Scientist: The target is a phosphoesterase from Bacillales: MDILVVSDNHGSEEVLKQVLDRHQEGVSAVLHCGDSEASPDDKMLNNVHIVQGNVDSPGNFPDELTVDVGHIKTYLTHGHLYQVKTSYASLFSKAEQINADLVCSGHTHVAGAFEEDGTIFVNPGSLLLPQERPEQTYAIVNVSNQGQSINVHFYERDSGNELLDLSKSFPFPEGE

The starting design is a 63-residue minibinder: MTIIEKFQKKFGIDDNEADVLLMEILKGIDPPEVRKTLEKRLKRAPELREKIEKFKKFRKENQ

This is the structural model for those sequences.
Amino acid sequence: MDILVVSDNHGSEEVLKQVLDRHQEGVSAVLHCGDSEASPDDKMLNNVHIVQGNVDSPGNFPDELTVDVGHIKTYLTHGHLYQVKTSYASLFSKAEQINADLVCSGHTHVAGAFEEDGTIFVNPGSLLLPQERPEQTYAIVNVSNQGQSINVHFYERDSGNELLDLSKSFPFPEGE
Amino acid sequence: MTIIEKFQKKFGIDDNEADVLLMEILKGIDPPEVRKTLEKRLKRAPELREKIEKFKKFRKENQ
């Protein structure tokens, strides 16, 4: 089961469409972590779970979403309300409070994945404005058939080539 | 801190303005879409050009 995770395209509909056209029909869910600067009525966002970023027009999108993708409880937020540029501590507390399996966030424009206290945290990076690395990125989260692992794959936007040095696999004990 | 974060802390720019400065840095890497997005922002808020020039000077002085 695959989940497409994108973020921070900052008003470039073309780069968002490029990635959606490539992957949308092949995945079980599409998550957008915010700073889209899109209209909430944009047909491109049909079947996209999208949250409010700090640069989105007020009231366009929800601040957070909890999405069950198969048996995986996924928490989606932009991260600015949790001050993730300073520390993940508040977001860790929220993930523990709701017993999330997967947390997807943006805001930092820094692609990466890590595990904290049984929860997998993913930032897909920015589709337009990368930080720390030169690549414009997105992620695909694969949940193995038996739910025994969460595999996070990062891709360069234009080529679709996997960034193997960022991609990570996490053992995932079956949830309650 | 990144050079943009240092500028933001010193001069109190908001995150929208910081994104414009990041577009200015990145426009050489992906000029069609980054440049297009930057041009749209400058068209609606031409005062940002002055902030871009101030940032360029700050960046040179802090390199």

Where do they meet?

Colleague: Mostly along target loops. Binder Leu22, Met23, Leu26 and Val34 cover a hydrophobic patch formed by target Leu128, Leu129 and Pro130. Around it, binder Asp30 and Arg41 form salt bridges with target Arg157 and Glu37. Every structure and outcome here comes from computation, not measurement.

Scientist: Would the p.Leu22Ile/p.Met23Ile/p.Asp30Ala/p.Arg41Gln variant outcompete the starting design?

Colleague: No, it is predicted to lose, and has no reliable pose. It removes both salt bridges and puts beta-branched side chains, less comfortable in helices, where the binder meets target Leu129. Any of these could matter.

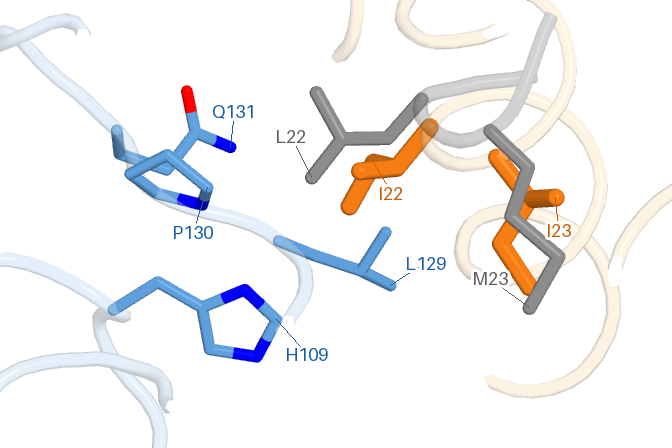
Binder p.Leu22Ile/p.Met23Ile laid onto the earlier pose near target Leu129 and Gln131, with old side chains gray, new ones orange and target residues blue. Each close-up shows one of several predicted models, with close polar atoms joined by dashes; the text goes by what most predictions agree on, which may be fewer bonds.

Scientist: Does p.Leu26Gln/p.Arg41Lys hurt or help binding?

Colleague: Neither, by prediction, so the starting design stays. Binder Gln26 still lies against target Leu129 and adds a hydrogen bond to Pro130's backbone, while binder Glu33 loses its bond to target Ser12. Lys41 keeps the bridge to target Glu37, suggesting either positive side chain serves.

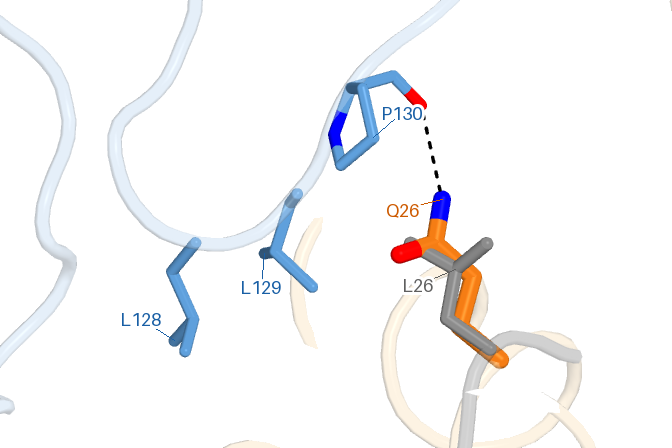
Binder p.Leu26Gln beside target Leu128, Leu129 and Pro130.

Scientist: Could p.Leu22Lys/p.Arg41Gln weaken the interaction?

Colleague: Yes, weakening is predicted, with no trustworthy placement. Lysine brings a charge where leucine touched target Leu129 and Gln131, and neutral glutamine cannot form a salt bridge with target Glu37.

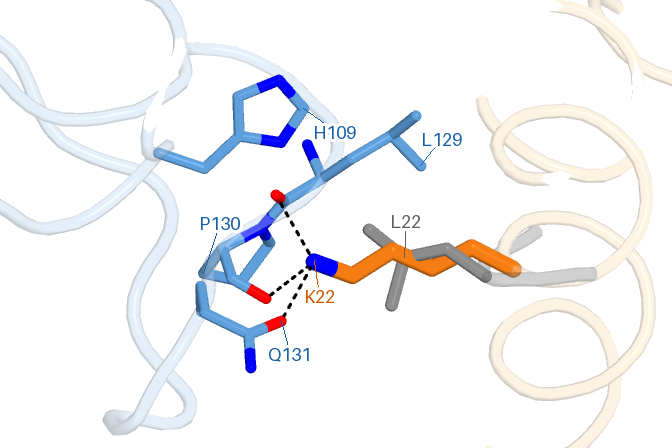
Binder p.Leu22Lys near target His109, Leu129 and Gln131.

Scientist: Would p.Asp30Pro/p.Glu33Met outcompete the starting design?

Colleague: No, it is expected to lose, and its pose is uncertain. Binder Asp30 engaged target Gln136 and Arg157, and Glu33 hydrogen-bonded to target Ser12. Neither replacement offers a carboxylate for those partners.

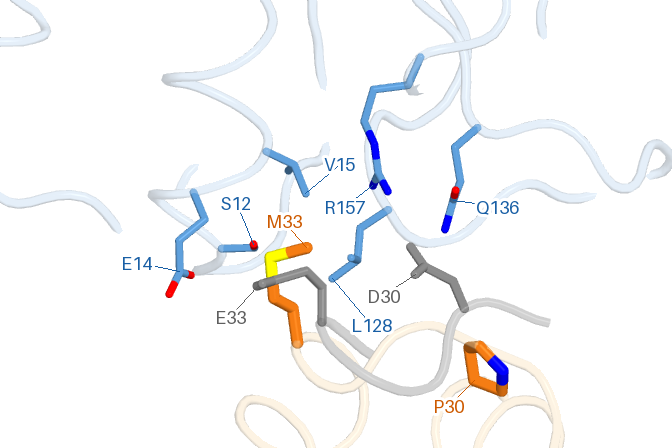
Binder p.Asp30Pro/p.Glu33Met near target Ser12, Gln136 and Arg157.

Scientist: Does p.Leu22Lys/p.Met23Ala/p.Glu33Tyr/p.Val34Ala hurt or help?

Colleague: It is predicted to hurt, leaving the docking unresolved. Three binder side chains around target Leu129 shrink or become charged, probably uncovering the hydrophobic patch. Tyrosine also replaces the glutamate bonded to target Ser12.

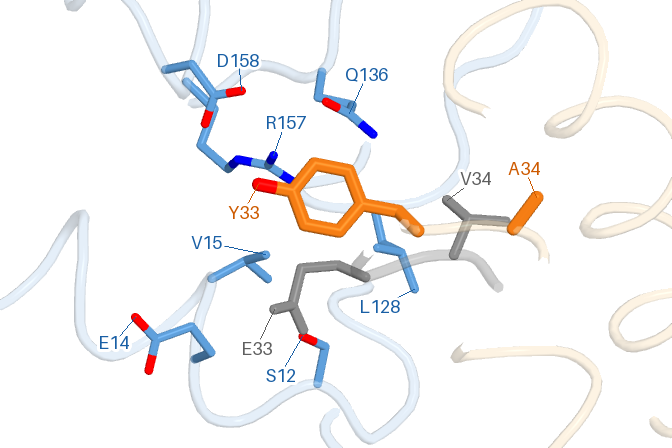
Binder p.Glu33Tyr/p.Val34Ala laid onto the earlier pose near target Ser12, Val15 and Leu128.

Scientist: Could p.Ala18Leu/p.Ile29Arg weaken the interaction?

Colleague: Unlikely; it is predicted to strengthen it, and becomes the best design so far. Neither original residue had a steady target contact. Now the binder's Arg29 hydrogen-bonds to the backbone of target Pro134, and its Leu18 grazes target Lys85 and Gln131, though its Asn16 leaves target Val55. Extending the interface may help, but neither edit is tested alone.

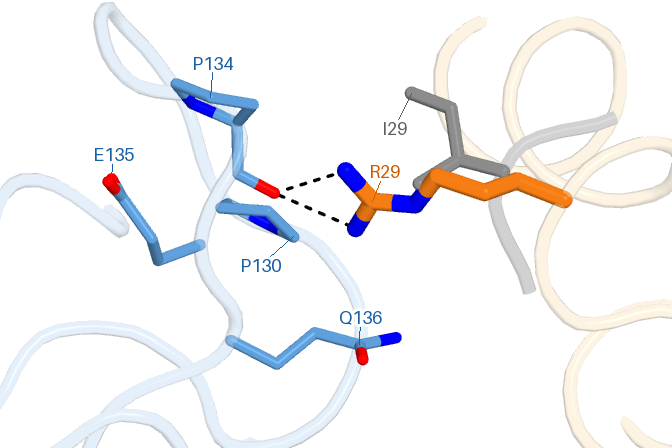
Binder p.Ile29Arg near target Pro134, Glu135 and Gln136.

Scientist: Would p.Ile13Tyr/p.Ile25Asp/p.Leu26Tyr/p.Thr37Ala outcompete that design?

Colleague: Yes, by a wide predicted margin, so all four edits carry forward. Binder Tyr26 keeps leucine's contact with target Leu129 and adds a hydrogen bond to Gln136, a suitable combination for the edge of a hydrophobic patch. Binder Ala37 only brushes target His10 and Leu128, where threonine sat snugly. Binder positions 13 and 25 have no steady target contact before or after.

Elsewhere, binder Asp15 and Asn16 gain hydrogen bonds to target Asn54, and Asp19 to target His10, while Arg29 and Asp30 lose theirs to target Pro134 and Gln136. The binder may be settling differently, so no single edit earns the credit.

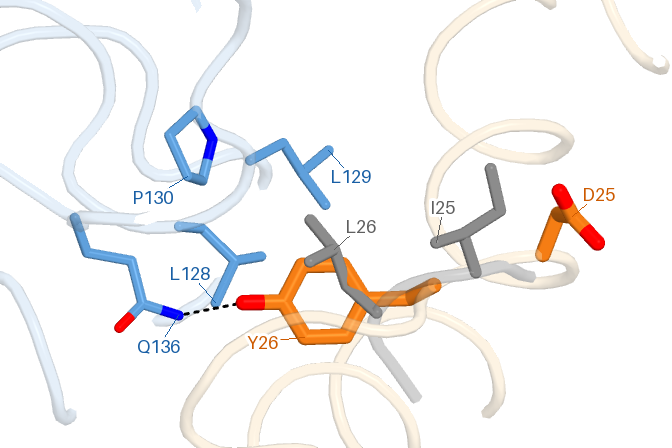
Binder p.Ile25Asp/p.Leu26Tyr near target Leu129, Pro130 and Gln136.

Scientist: Against this new best design so far, does p.Asp15Asn/p.Asp19Glu/p.Leu22Arg/p.Tyr26Trp hurt or help?

Colleague: It hurts greatly in the prediction. Binder Asp15 bonded to target Asn54, Lys85 and His107; neutral asparagine hardly reaches them. Glu19 loses the hydrogen bond to target His10, and Trp26 the one to target Gln136. Arg22 adds bonds to target His109 and Leu129's backbone, apparently too little compensation.

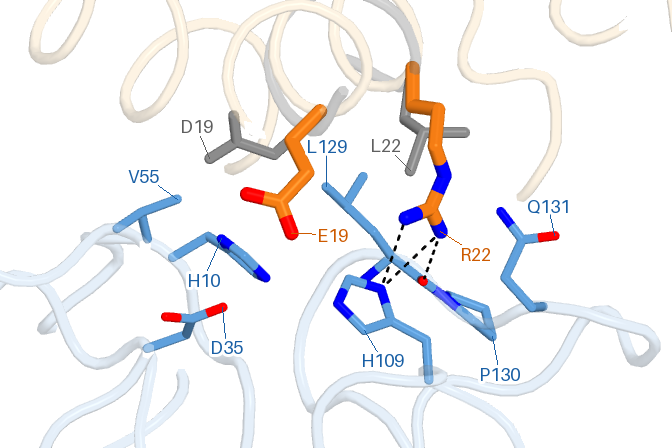
Binder p.Asp19Glu/p.Leu22Arg near target His10, His109 and Leu129.

Scientist: Could p.Leu18Phe/p.Met23Phe weaken the interaction?

Colleague: Yes, a large loss is predicted. Binder Phe18 rests more fully against target Lys85, and Phe23 trades target His10 for Leu128 while keeping Leu129. But the salt bridges from binder Arg29 and Asp30 to target Glu156 and Arg157 disappear. Perhaps the rigid rings shift the binder.

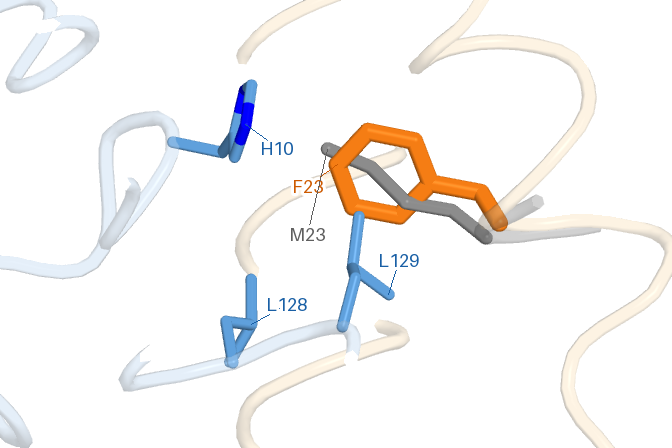
Binder p.Met23Phe beside target His10, Leu128 and Leu129.

Scientist: Would p.Asp19Trp/p.Arg29Lys outcompete the best design so far?

Colleague: No, it is predicted to lose. Lys29 preserves arginine's contacts with target Gln136 and Glu156, so suspicion falls on Trp19. It spreads across target His10, His109 and Gln131 but gives up the His10 hydrogen bond. Its bulk may also explain why binder Asp15, Leu22 and Val34 lose contacts.

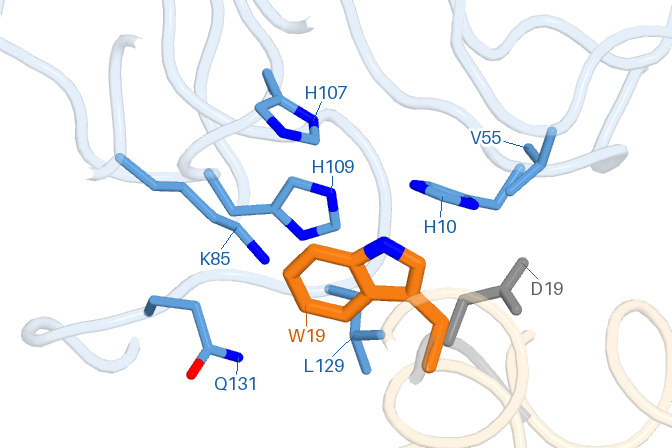
Binder p.Asp19Trp among target His10, His109 and Gln131.

Scientist: Does p.Asp19Gly/p.Ala37Met/p.Arg41Phe/p.Arg44Met hurt or help?

Colleague: It is predicted to hurt badly, and no dependable pose emerges. Both binder arginines bridged to target Glu37, which their nonpolar replacements cannot do. Glycine removes the side chain bonded to target His10, and methionine adds bulk near that histidine.

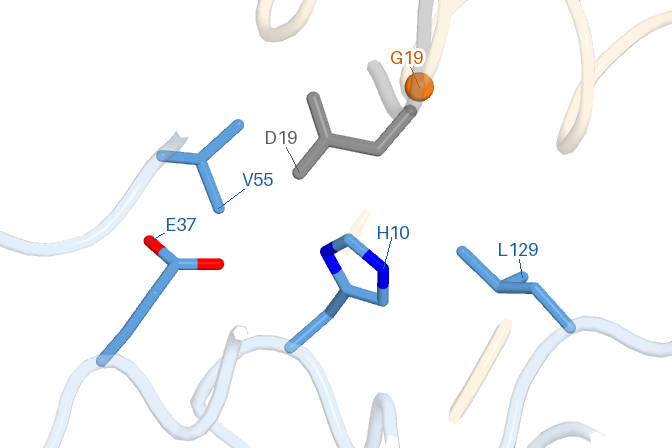
Binder p.Asp19Gly near target His10, Glu37 and Val55.

Scientist: Could p.Asp15Ala/p.Leu18Gln/p.Met23Phe/p.Asp30Glu weaken the interaction?

Colleague: Yes, severely according to the prediction, which cannot place the binder confidently. Alanine cannot reproduce aspartate's bonds to target Lys85 and His107, a plausible cause. Still, the other edits alter side chains facing target Lys85, Leu129 and Arg157.

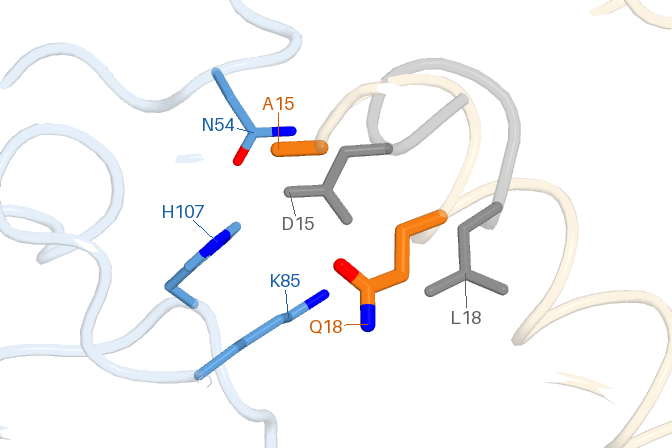
Binder p.Asp15Ala/p.Leu18Gln near target Asn54, Lys85 and His107.

Scientist: Would p.Tyr26Val/p.Arg29Lys/p.Arg41Gln/p.Arg44Leu outcompete the best design so far?

Colleague: No, it is expected to fall far behind, with its position in doubt. Target Glu37 again loses both positive partners, and valine cannot hydrogen-bond to target Gln136 as tyrosine did. Binder Lys29 kept its contacts earlier, making it a less likely cause.

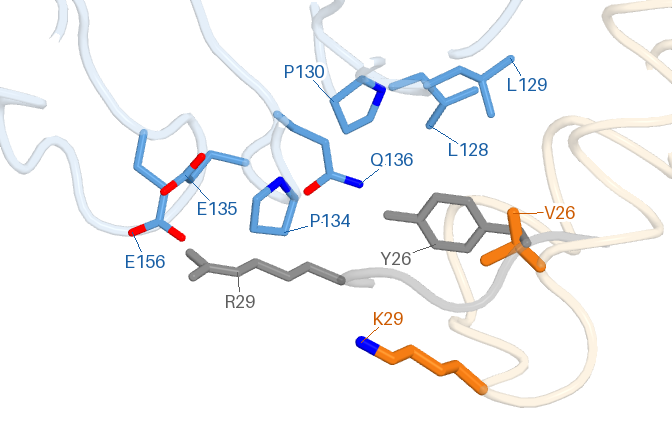
Binder p.Tyr26Val/p.Arg29Lys laid onto the earlier pose near target Leu129, Gln136 and Glu156.

Scientist: Does p.Asn16Lys/p.Met23Tyr/p.Tyr26Ser/p.Ala37Asn hurt or help?

Colleague: It hurts substantially, by prediction, and yields no convincing arrangement. Serine offers little to cover target Leu129, and Tyr23 puts a ring where flexible methionine met target His10 and Leu129. Lys16 replaces a bonding partner of target Asn54, and Asn37 adds polarity beside target Leu128.

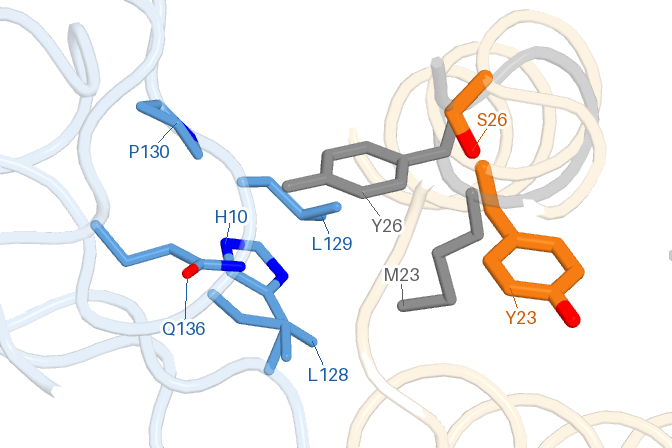
Binder p.Met23Tyr/p.Tyr26Ser laid onto the earlier pose near target His10, Leu129 and Gln136.

Scientist: Could p.Asn16Thr/p.Val34Ala/p.Lys36Tyr/p.Arg41Tyr weaken the interaction?

Colleague: Yes, the predicted weakening is large. The tyrosines forfeit salt bridges to target Glu14 and Glu37, although Tyr41 still leans against Glu37 and Val55. Ala34 leaves target Leu128 and scarcely meets Leu129. Thr16 still bonds to target Asn54, through that residue's backbone, but binder Asp19 loses its bond to target His10.

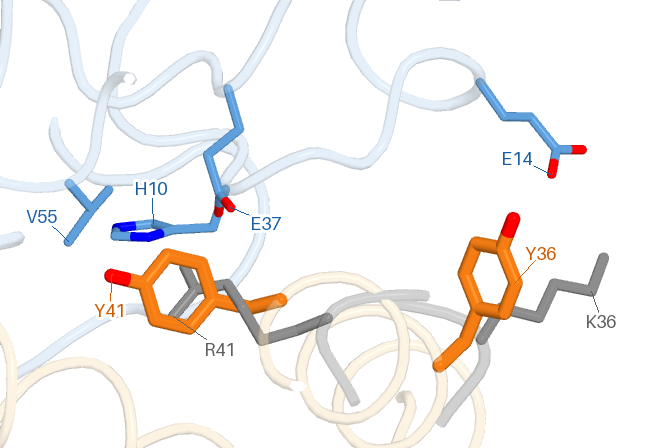
Binder p.Lys36Tyr/p.Arg41Tyr near target Glu14, Glu37 and Val55.

Scientist: Would p.Glu33Arg/p.Val34Ala/p.Lys40Ala/p.Arg44Ala outcompete the best design so far?

Colleague: No, it is predicted to lose heavily, without a credible pose. Arginine might seem suited to nearby target Glu14, but it replaces the glutamate bonded to Ser12. Meanwhile, the alanines cut back hydrophobic cover and remove side chains bonded to target Gly11's backbone and Glu37.

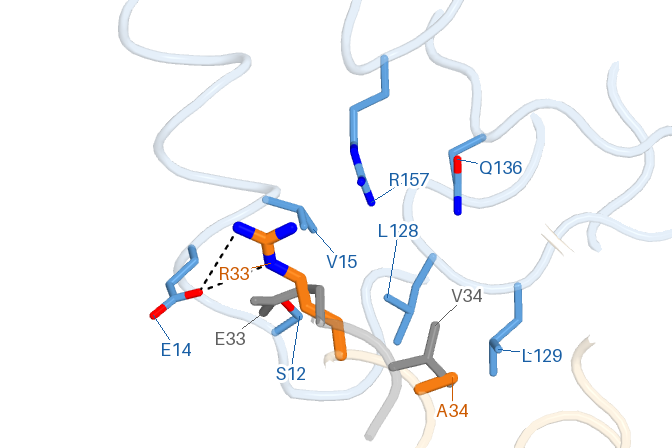
Binder p.Glu33Arg/p.Val34Ala near target Ser12, Glu14, Leu128 and Leu129.

Scientist: Does p.Asn16Asp/p.Tyr26Asn hurt or help?

Colleague: It is predicted to hurt a great deal. Binder Asp16 keeps the hydrogen bond to target Asn54, whereas Asn26 loses both target Leu129 and Gln136, probably being too short. That points toward position 26, although Asp16's added charge could contribute, since neighboring Asp15 loses its backbone bond to target Asn54.

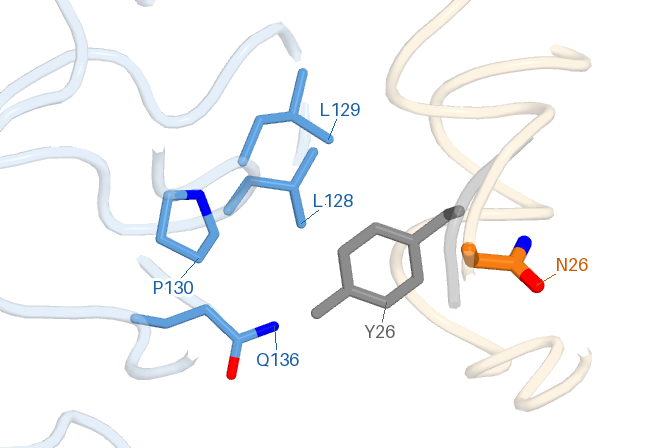
Binder p.Tyr26Asn near target Leu129, Pro130 and Gln136.

Scientist: Could p.Asn16Asp/p.Tyr26Arg/p.Arg29Ala/p.Leu48Tyr weaken the interaction?

Colleague: Yes, sharply in the prediction. Binder Arg26 reaches target Pro130, Pro134 and Gln136 but abandons Leu129. Ala29 loses target Gln136 and Glu156, and binder Asp30 loses its bridge to target Arg157, so this flank seems to loosen. Asp16 again keeps target Asn54, and binder position 48 has no steady target contact either way.

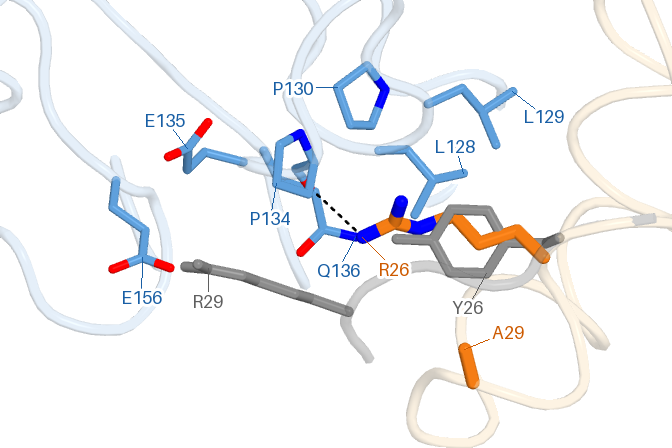
Binder p.Tyr26Arg/p.Arg29Ala near target Leu129, Pro134, Gln136 and Glu156.

Scientist: Would p.Asp15His/p.Asp19Lys outcompete the best design so far?

Colleague: No, a large drop is predicted, and the pose is unreliable. The two aspartates engaged target Lys85, His107 and His10. Binder Asp19 sits near acidic target Glu37, so lysine looks reasonable, but losing the short carboxylates may outweigh any relief of repulsion.

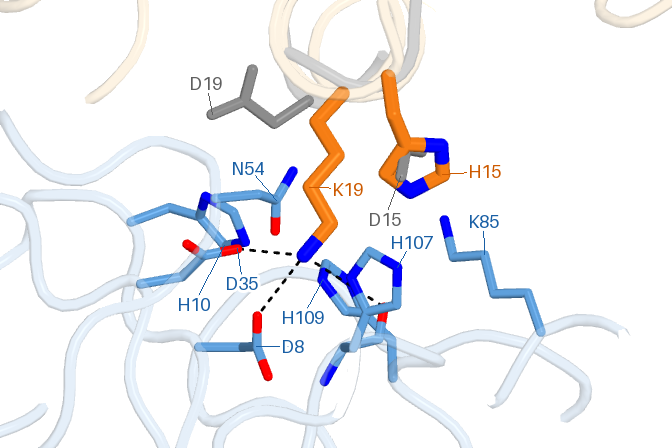
Binder p.Asp15His/p.Asp19Lys near target His10, Lys85 and His107.

Scientist: Which design is best overall?

Colleague: The one carrying p.Ile13Tyr/p.Ala18Leu/p.Ile25Asp/p.Leu26Tyr/p.Ile29Arg/p.Thr37Ala. It has a confidently modelled interface and is predicted to bind far better than the start: MTIIEKFQKKFGYDDNELDVLLMEDYKGRDPPEVRKALEKRLKRAPELREKIEKFKKFRKENQ

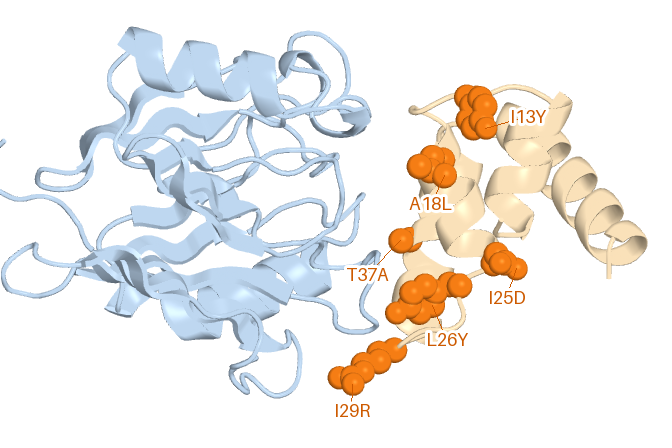
The whole final complex, with the target pale blue, the binder pale orange and side chains that differ from the start as orange spheres.

Scientist: What does this target want from a binder?

Colleague: The predictions favor a hydrophobic center ringed by matched polar groups, though edits always come in combinations, so individual preferences are inferences. Binder Met23, Tyr26 and Val34 cover the target's Leu128 and Leu129 patch, with Leu22 alongside at target Gln131. Position 26 appears to suit a side chain that touches Leu129 and can also hydrogen-bond nearby.

Around that center, they favor binder aspartates at 15 and 19 for target Lys85, His107 and His10, Asn16 for target Asn54, Asp30 for target Arg157, and Glu33 for target Ser12. Positive side chains suit binder position 29 for target Glu156, 36 for Glu14, 40 for Gly11's backbone, and 41 and 44 for Glu37.

They argue against stripping those charges, shrinking the side chains over the patch, or putting aromatic rings at binder positions 19 and 23. New contacts seldom appear to repay the loss of established hydrogen bonds and salt bridges.